The target was bacterial aspartate 1-decarboxylase.

Target sequence: MLKRMCTAKIANAYITKAELHYEGSCGIDAGVLEASGILPYEMVLIANVTNGRRFETYTIPEPAGSGAFCLYGGAAHMGAPGDEIIIMAYGYLNEGEVAKFKAPKVVRLAAKNKLP

Starting nanobody, numbered sequentially along its chain: QVQLQESGGGLVMTGGSLRLSCAVSGRTDSSWTMAWFRQAPGKEREFVSGMNWEGDRTYSADSVKDRFTISRDKTKNTVYLQMNSLKPEDTAVYYCAAHDLAVGSLSSYKSPDYYWGQGTQVTVSS

The two are predicted to dock like this:
Amino acid sequence: MLKRMCTAKIANAYITKAELHYEGSCGIDAGVLEASGILPYEMVLIANVTNGRRFETYTIPEPAGSGAFCLYGGAAHMGAPGDEIIIMAYGYLNEGEVAKFKAPKVVRLAAKNKLP
Amino acid sequence: QVQLQESGGGLVMTGGSLRLSCAVSGRTDSSWTMAWFRQAPGKEREFVSGMNWEGDRTYSADSVKDRFTISRDKTKNTVYLQMNSLKPEDTAVYYCAAHDLAVGSLSSYKSPDYYWGQGTQVTVSS
């Protein structure tokens, strides 16, 4: 039996741009992707703390160090610039992997979406 | 293996314009992003503007987004920063930077590993 486990989390992020007229995805500062271990094009669950919505999309890299957190295409309906979001990646772990699992890797951002 | 060389800096009056160039040598592909950073005396290096490798998606810091435009010329393998309506607070050393997400740092936490140019000075006088 596989368990769906939260393996990585980005917290204290805020949306910096919402753009309907681009291919749908969530653009994330590439330095934050690296720090969290979330890959480009990985599917993530996004919880909008400000409006209570939850949705899934894939990531794309934004320039590292930019602080960019962007919603593109259909995802742009799910939030607005200034909204606080939490981004969660998950994996499917077997019983042995679950037994060794301690906690998700958490990246809690500083002001302007900077790495602490 | 990637080398970056900036040019186009100089002294300009408030309200003026400059275009910075960054010649890119070495191999890059779709896993790369290109950016400009700047560092004023006594301040930390800060992000100015960046783009995906294709050049069709750009992002700029709020302080410059209506005045600065990043672009590239794929045939010359050159990245540009067009700086308009320059202000004294734009005075800094400007660095061209390149970042490869495909390098082995994808799975570890650390500061982004950029390839950096040597920088070009931009001075905006009143």

All complexes described here were computer models, and the effects on binding were predicted from them rather than measured.

## Candidate 1: position 101

The first mutation was L to R at position 101 in CDR3, where leucine lay against the target's A30, E34 and P61. It was predicted to weaken binding. Arginine found no lasting contact despite the nearby glutamate, suggesting that this patch suited nonpolar packing better than a flexible, charged group. The starting nanobody remained the parent sequence.

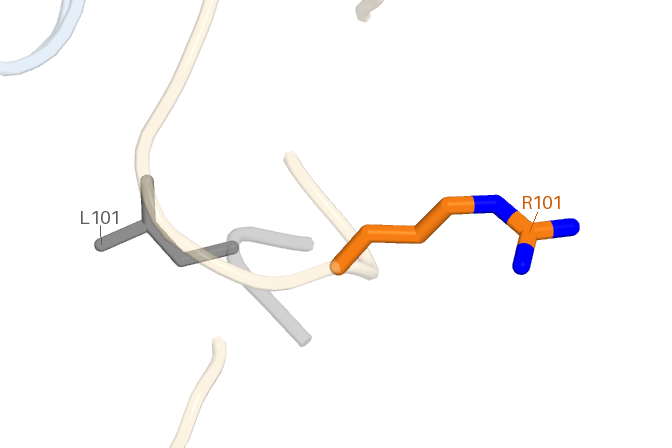
L to R at position 101, overlaid in the new pose, with the old side chain gray and the new orange; target residues, blue in other close-ups, were too distant to draw. These views use one predicted model apiece and draw its polar contacts as dashes; some don't hold up in repeat predictions, and the text doesn't count them.

## Candidate 2: positions 106 and 114

This candidate combined L to W at position 106 with Y to E at position 114, both in CDR3. L106 had grazed target G37, while Y114 had rested on target A64 and hydrogen-bonded to its backbone. Predicted binding was about the same, and the parent sequence was kept.

Neither new residue held a steady contact. Target E34 lost its hydrogen bond to binder H99 but gained one to S111 and packing from P112, which may have offset the losses.

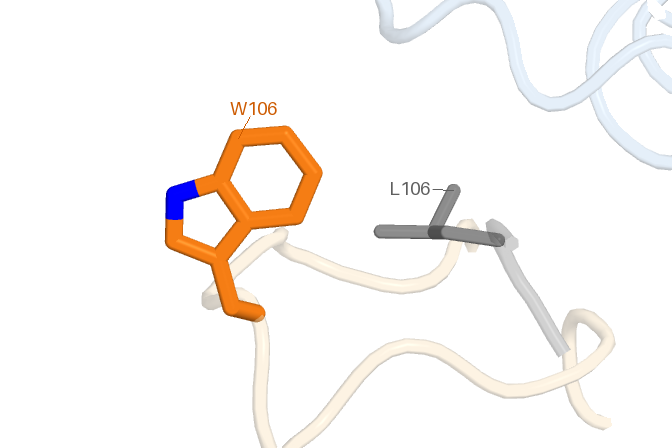
L to W at position 106, overlaid in the new pose, with no target residue near enough to draw.

## Candidate 3: positions 50 and 51

In CDR2, G to D at position 50 accompanied M to L at position 51. Both original residues had only brushed target P63. The pair was expected to hurt binding severely and was discarded. No reliable binding pose emerged. Aspartate may have forced bulk and charge into a tight space, though its effect was not isolated.

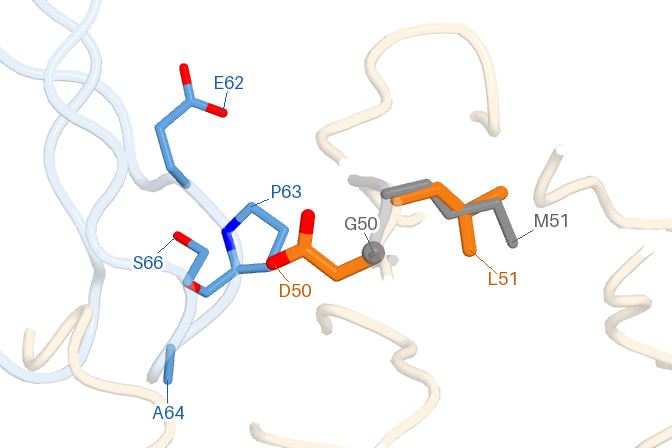
G to D at position 50 and M to L at position 51, laid onto the parent pose beside target E62, P63, A64 and S66.

## Candidate 4: positions 57 and 109

R to K at position 57 in CDR2 was paired with Y to L at position 109 in CDR3. R57 had packed against the target's Y22, I60 and Y72, hydrogen-bonded to the P61 backbone and formed a salt bridge with E62. Y109 had lightly touched target E34, A35 and L115.

Much weaker binding was predicted, so the parent sequence stood. The nanobody could not be placed with confidence. Lysine kept the charge but lacked arginine's flat guanidinium group, which can pack and donate several hydrogen bonds at once. Losing Y109 may also have mattered.

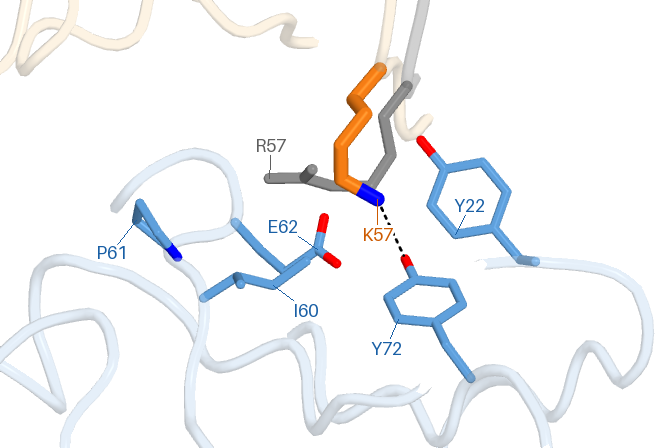
R to K at position 57, with target Y22, I60, P61, E62 and Y72.

## Candidate 5: positions 33 and 59

The mutations were T to F at position 33 in CDR1 and Y to L at position 59 in CDR2. T33 had skimmed target P63 and A64. Y59 had hydrogen-bonded to target T16 and lain across T16, S66, A68 and C70.

Together they were predicted to weaken binding greatly, and neither was retained. The pose became uncertain. Either the loss of tyrosine's ring and hydroxyl or crowding by phenylalanine could have been responsible.

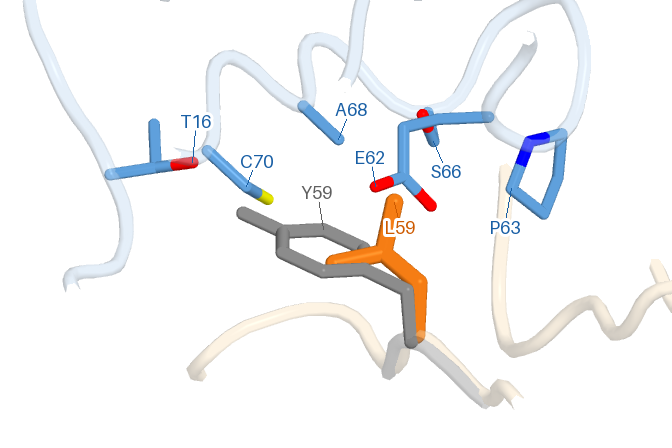
Y to L at position 59, laid onto the parent pose near target T16, S66, A68 and C70.

## Candidate 6: position 108

S to E at position 108 altered a CDR3 residue that scarcely reached target A35 and K105. It was expected neither to help nor to hurt, and was not adopted. Glutamate made no persistent contact, although binder V103 gained packing against target L39. Position 108 was probably too peripheral for the added charge to matter.

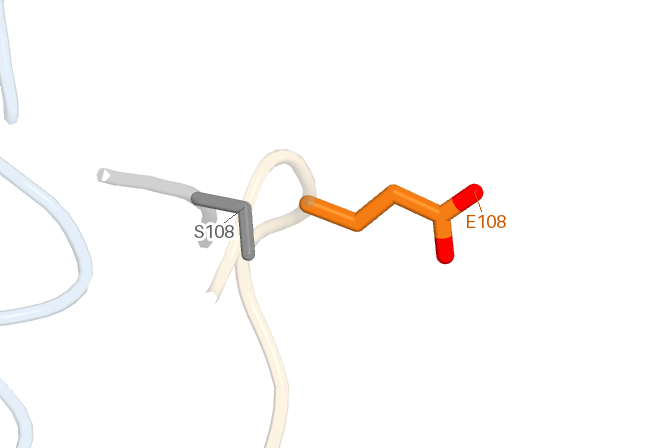
S to E at position 108, overlaid in the new pose, with no target residue within drawing range.

## Candidate 7: positions 57 and 101

R to M at position 57 was combined with L to R at position 101. The former residue had bridged to target E62 amid Y22, I60 and Y72, and the latter had covered target A30, E34 and P61. A large predicted loss of binding left the parent sequence unchanged. No dependable pose was found. Since the mutation at 101 had cost less alone, methionine's inability to replace arginine's polar bonds probably added to the damage.

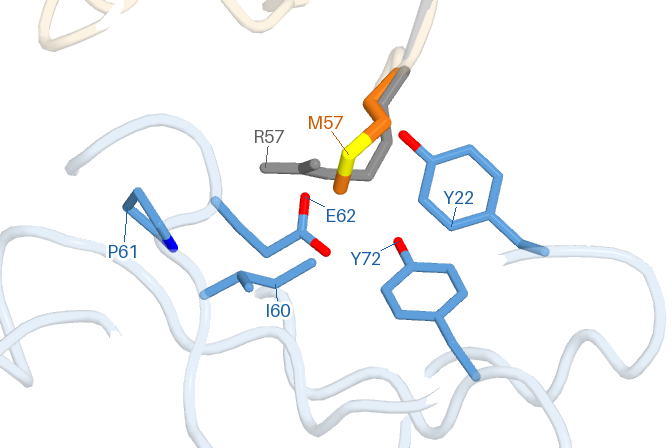
R to M at position 57, laid onto the parent pose among target Y22, I60, P61, E62 and Y72.

## Candidate 8: positions 50 and 109

Here G to Y at position 50 joined Y to N at position 109. Both original residues had made only glancing contacts, G50 with target P63 and Y109 with target E34, A35 and L115. The combination was expected to hurt badly and was dropped. The modeled arrangement was unreliable. Tyrosine may not have fitted at 50, or the ring at 109 may have been supporting CDR3.

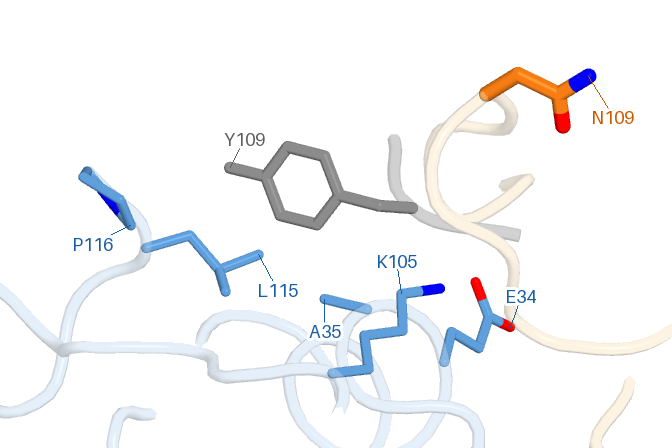
Y to N at position 109, laid onto the parent pose near target E34, A35, K105, L115 and P116.

## Candidate 9: positions 99 and 110

CDR3 received H to Q at position 99 and K to G at position 110. H99 had hydrogen-bonded to target E34 and packed against A64, while K110 had grazed target L115. The pair was predicted to strengthen binding, and this candidate became the parent sequence.

Q99 only brushed target A64, and G110 target E34. The gains lay elsewhere: binder T33 packed against target P63, binder V103 met target P40, and binder T58 made a backbone hydrogen bond with target K17. The mutations may have let the loops settle more closely, although this comparison could not separate their roles.

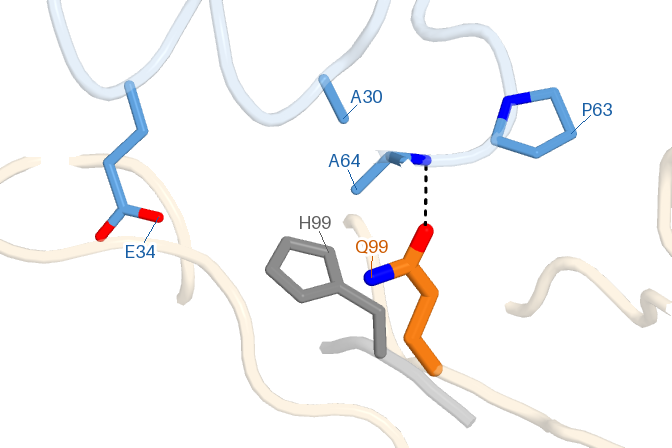
H to Q at position 99, with target A30, E34, P63 and A64.

## Candidate 10: positions 99 and 110

Q to V at position 99 and G to M at position 110 replaced the residues lightly touching target A64 and E34, respectively. Binding was predicted to weaken sharply, so Q99 and G110 stayed. No trustworthy pose remained. A branched valine, or the loss of glycine's backbone freedom, might have distorted CDR3.

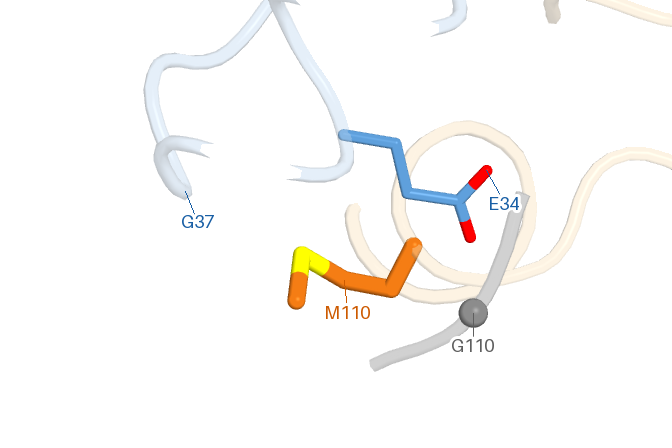
G to M at position 110, laid onto the parent pose beside target E34 and G37.

## Candidate 11: positions 57 and 114

R to P at position 57 came with Y to I at position 114. In this parent sequence, R57 had added a hydrogen bond with target Y22 to its earlier contacts, and Y114 still held target A64. These mutations were expected to hurt greatly and were set aside. The complex could not be modeled confidently. Proline could supply none of arginine's polar bonds and may have bent CDR2, while isoleucine's share was unknown.

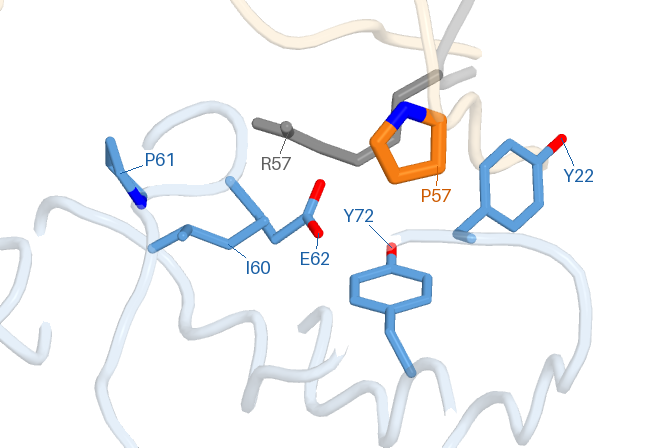
R to P at position 57, with target Y22, I60, P61, E62 and Y72.

## Candidate 12: position 59

Y to L at position 59 was now made alone. Tyrosine had hydrogen-bonded to target T16 and covered T16, K17, S66, A68 and C70. The mutation was predicted to weaken binding substantially and was not kept.

Leucine packed against target E62 and P63 instead. Binder R57 also lost its packing with target I60 and its hydrogen bonds to Y22 and the P61 backbone. Tyrosine thus appeared both to grip its own patch and to keep the arginine in position.

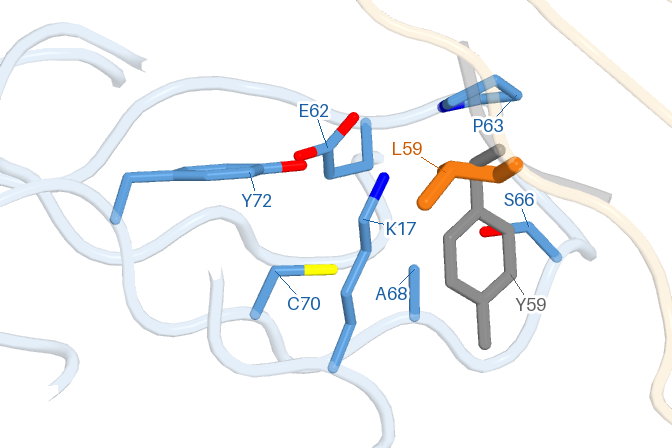
Y to L at position 59, with target K17, E62, P63, S66, A68 and C70.

## Candidate 13: position 112

P to A at position 112 changed a CDR3 residue that by then rested against target A30 and E34. This was expected to help, and the candidate became the parent sequence, carrying Q99 and G110 with it. Alanine only grazed target E34, so its contacts did not explain the gain. Removing proline's ring may have relaxed the loop.

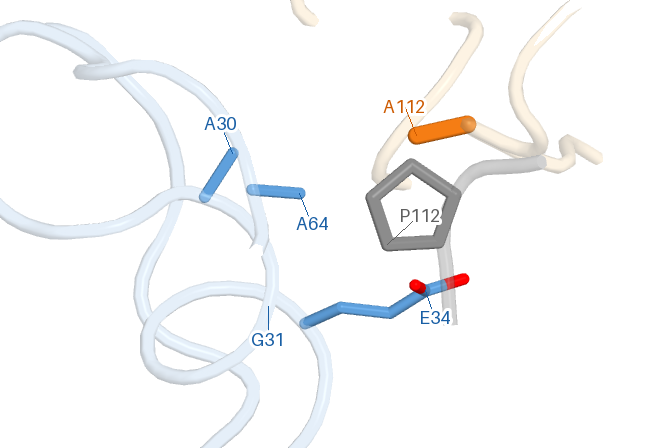
P to A at position 112, with target A30, G31, E34 and A64.

## Candidate 14: position 50

G to A at position 50 added a methyl group where glycine had just reached target P63. The prediction was weaker binding, and glycine was retained.

Alanine packed against target P63, but the binder's framework residue F47 lost that contact. Binder R57 released target I60 and the P61 backbone while gaining a hydrogen bond to Y72, and binder Y59 picked up target E62. Even a methyl group seemed to push neighboring contacts out of register, consistent with the earlier candidates bearing larger residues here.

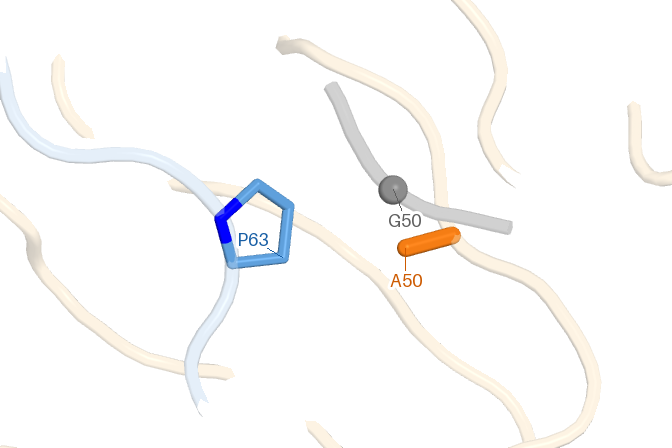
G to A at position 50, with target P63.

## Candidate 15: position 59

Y to G at position 59 removed the side chain spanning target T16, K17, S66, A68 and C70. It was expected to hurt binding severely, and the parent sequence stood. No convincing pose emerged. As with leucine, the likely cause was the loss of a broad ring tipped with a hydrogen-bonding group.

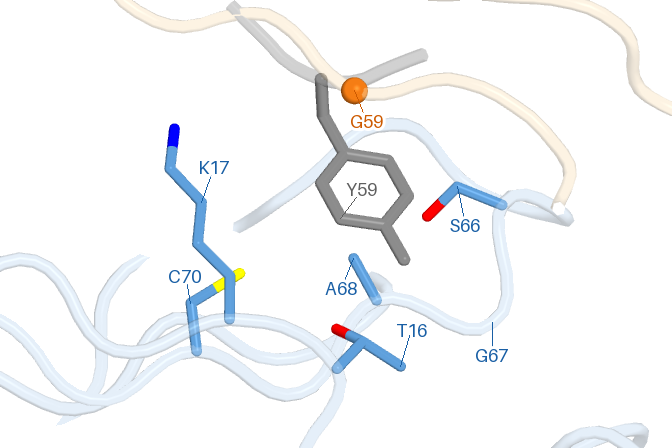
Y to G at position 59, with target T16, K17, S66, G67, A68 and C70.

## Candidate 16: position 57

R to L at position 57 replaced only the arginine that engaged target Y22, I60, P61, E62 and Y72. Predicted binding fell steeply, so arginine stayed.

Leucine still packed against target Y22 and Y72 but made no polar bonds. Binder Y59 moved from target T16 and K17 toward E62 and P63. Nonpolar contact alone was apparently insufficient, and positions 57 and 59 again seemed to depend on each other.

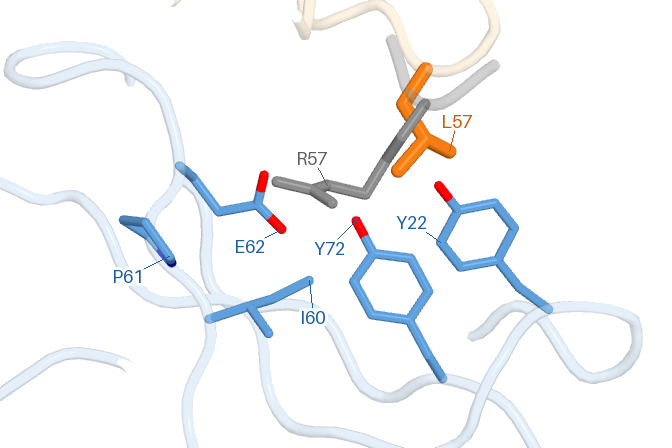
R to L at position 57, with target Y22, I60, P61, E62 and Y72.

## Candidate 17: positions 103 and 114

In CDR3, V to L at position 103 accompanied Y to V at position 114. V103 had nestled against target L39, P40 and Y41, while Y114 had packed against target A64 and bonded to its backbone. The pair was predicted to weaken binding greatly and was discarded.

L103 kept target L39 and P40 but lost Y41, V114 had no stable partner, and binder T33 lost its packing with target P63. Either mutation could have been responsible, especially as Y114 had been replaced in candidate 2, in a different setting, with little net effect.

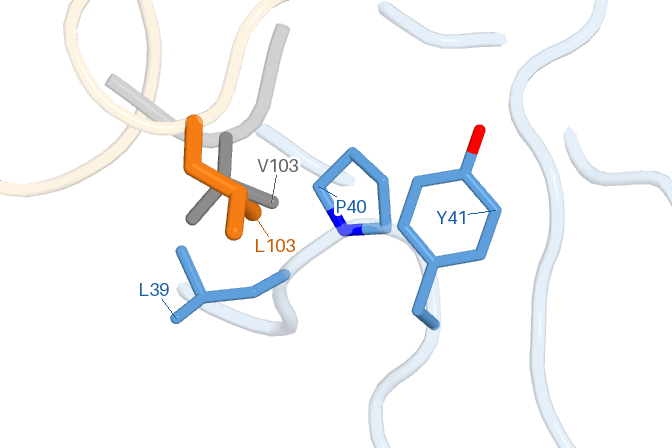
V to L at position 103, with target L39, P40 and Y41.

## Candidate 18: position 99

Q to H at position 99 restored the starting residue where glutamine now hydrogen-bonded to the backbone of target A64. The reversion was expected to hurt greatly and was not adopted.

Histidine bonded to target E34 again and packed against A30 and A64, and the pose shifted. Binder T33 and L101 gained packing, but binder N52 and R57 lost hydrogen bonds to target Y22, as did T58 to target K17. Histidine probably drew the nanobody into a position less suited to CDR2. This single mutation isolated glutamine's value, at least alongside G110 and A112.

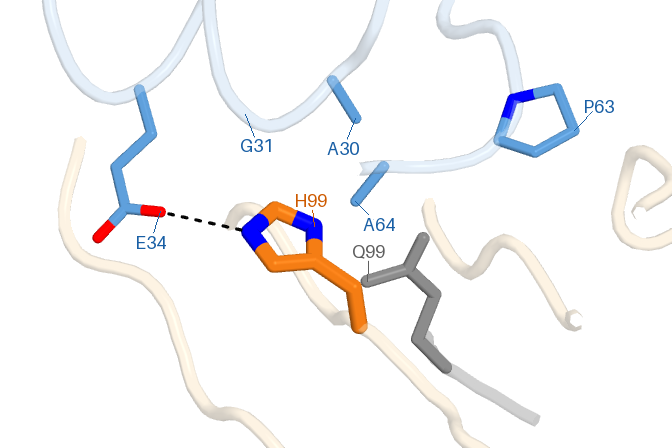
Q to H at position 99, with target A30, G31, E34, P63 and A64.

## The resulting nanobody

Candidate 13 was the best overall, with predicted binding far stronger than that of the starting nanobody. It carried H to Q at position 99, K to G at position 110 and P to A at position 112.

Final sequence: QVQLQESGGGLVMTGGSLRLSCAVSGRTDSSWTMAWFRQAPGKEREFVSGMNWEGDRTYSADSVKDRFTISRDKTKNTVYLQMNSLKPEDTAVYYCAAQDLAVGSLSSYGSADYYWGQGTQVTVSS

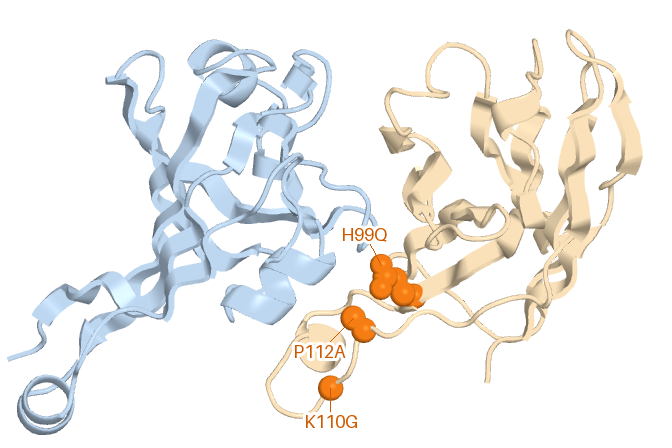
The whole final complex, with the target pale blue, the binder pale orange and the side chains that differ from the start as orange spheres.

## What the target wanted from a binder

The predictions favored an interface centered on CDR2. Position 57 called for arginine, which combined packing against target Y22, I60 and Y72 with polar bonds to Y22, P61 and E62. Position 59 called for tyrosine, spread from target T16 and K17 to S66, A68 and C70. Position 50 did best as glycine, apparently leaving room for binder F47 to meet target P63.

In CDR3, the models favored glutamine at 99 and leucine at 101, the latter against target A30 and P61. They also favored alanine over proline at 112, and glycine at 110, although that position was never changed alone. Binder V103 on target L39, P40 and Y41, and binder Y114 on target A64, extended the interface, but their separate importance remained unresolved.

The predictions argued against replacing binder R57 or Y59, adding bulk at 50, placing arginine at 101 or restoring histidine at 99. A new local contact was a poor trade when it came with disruption of the CDR2 network.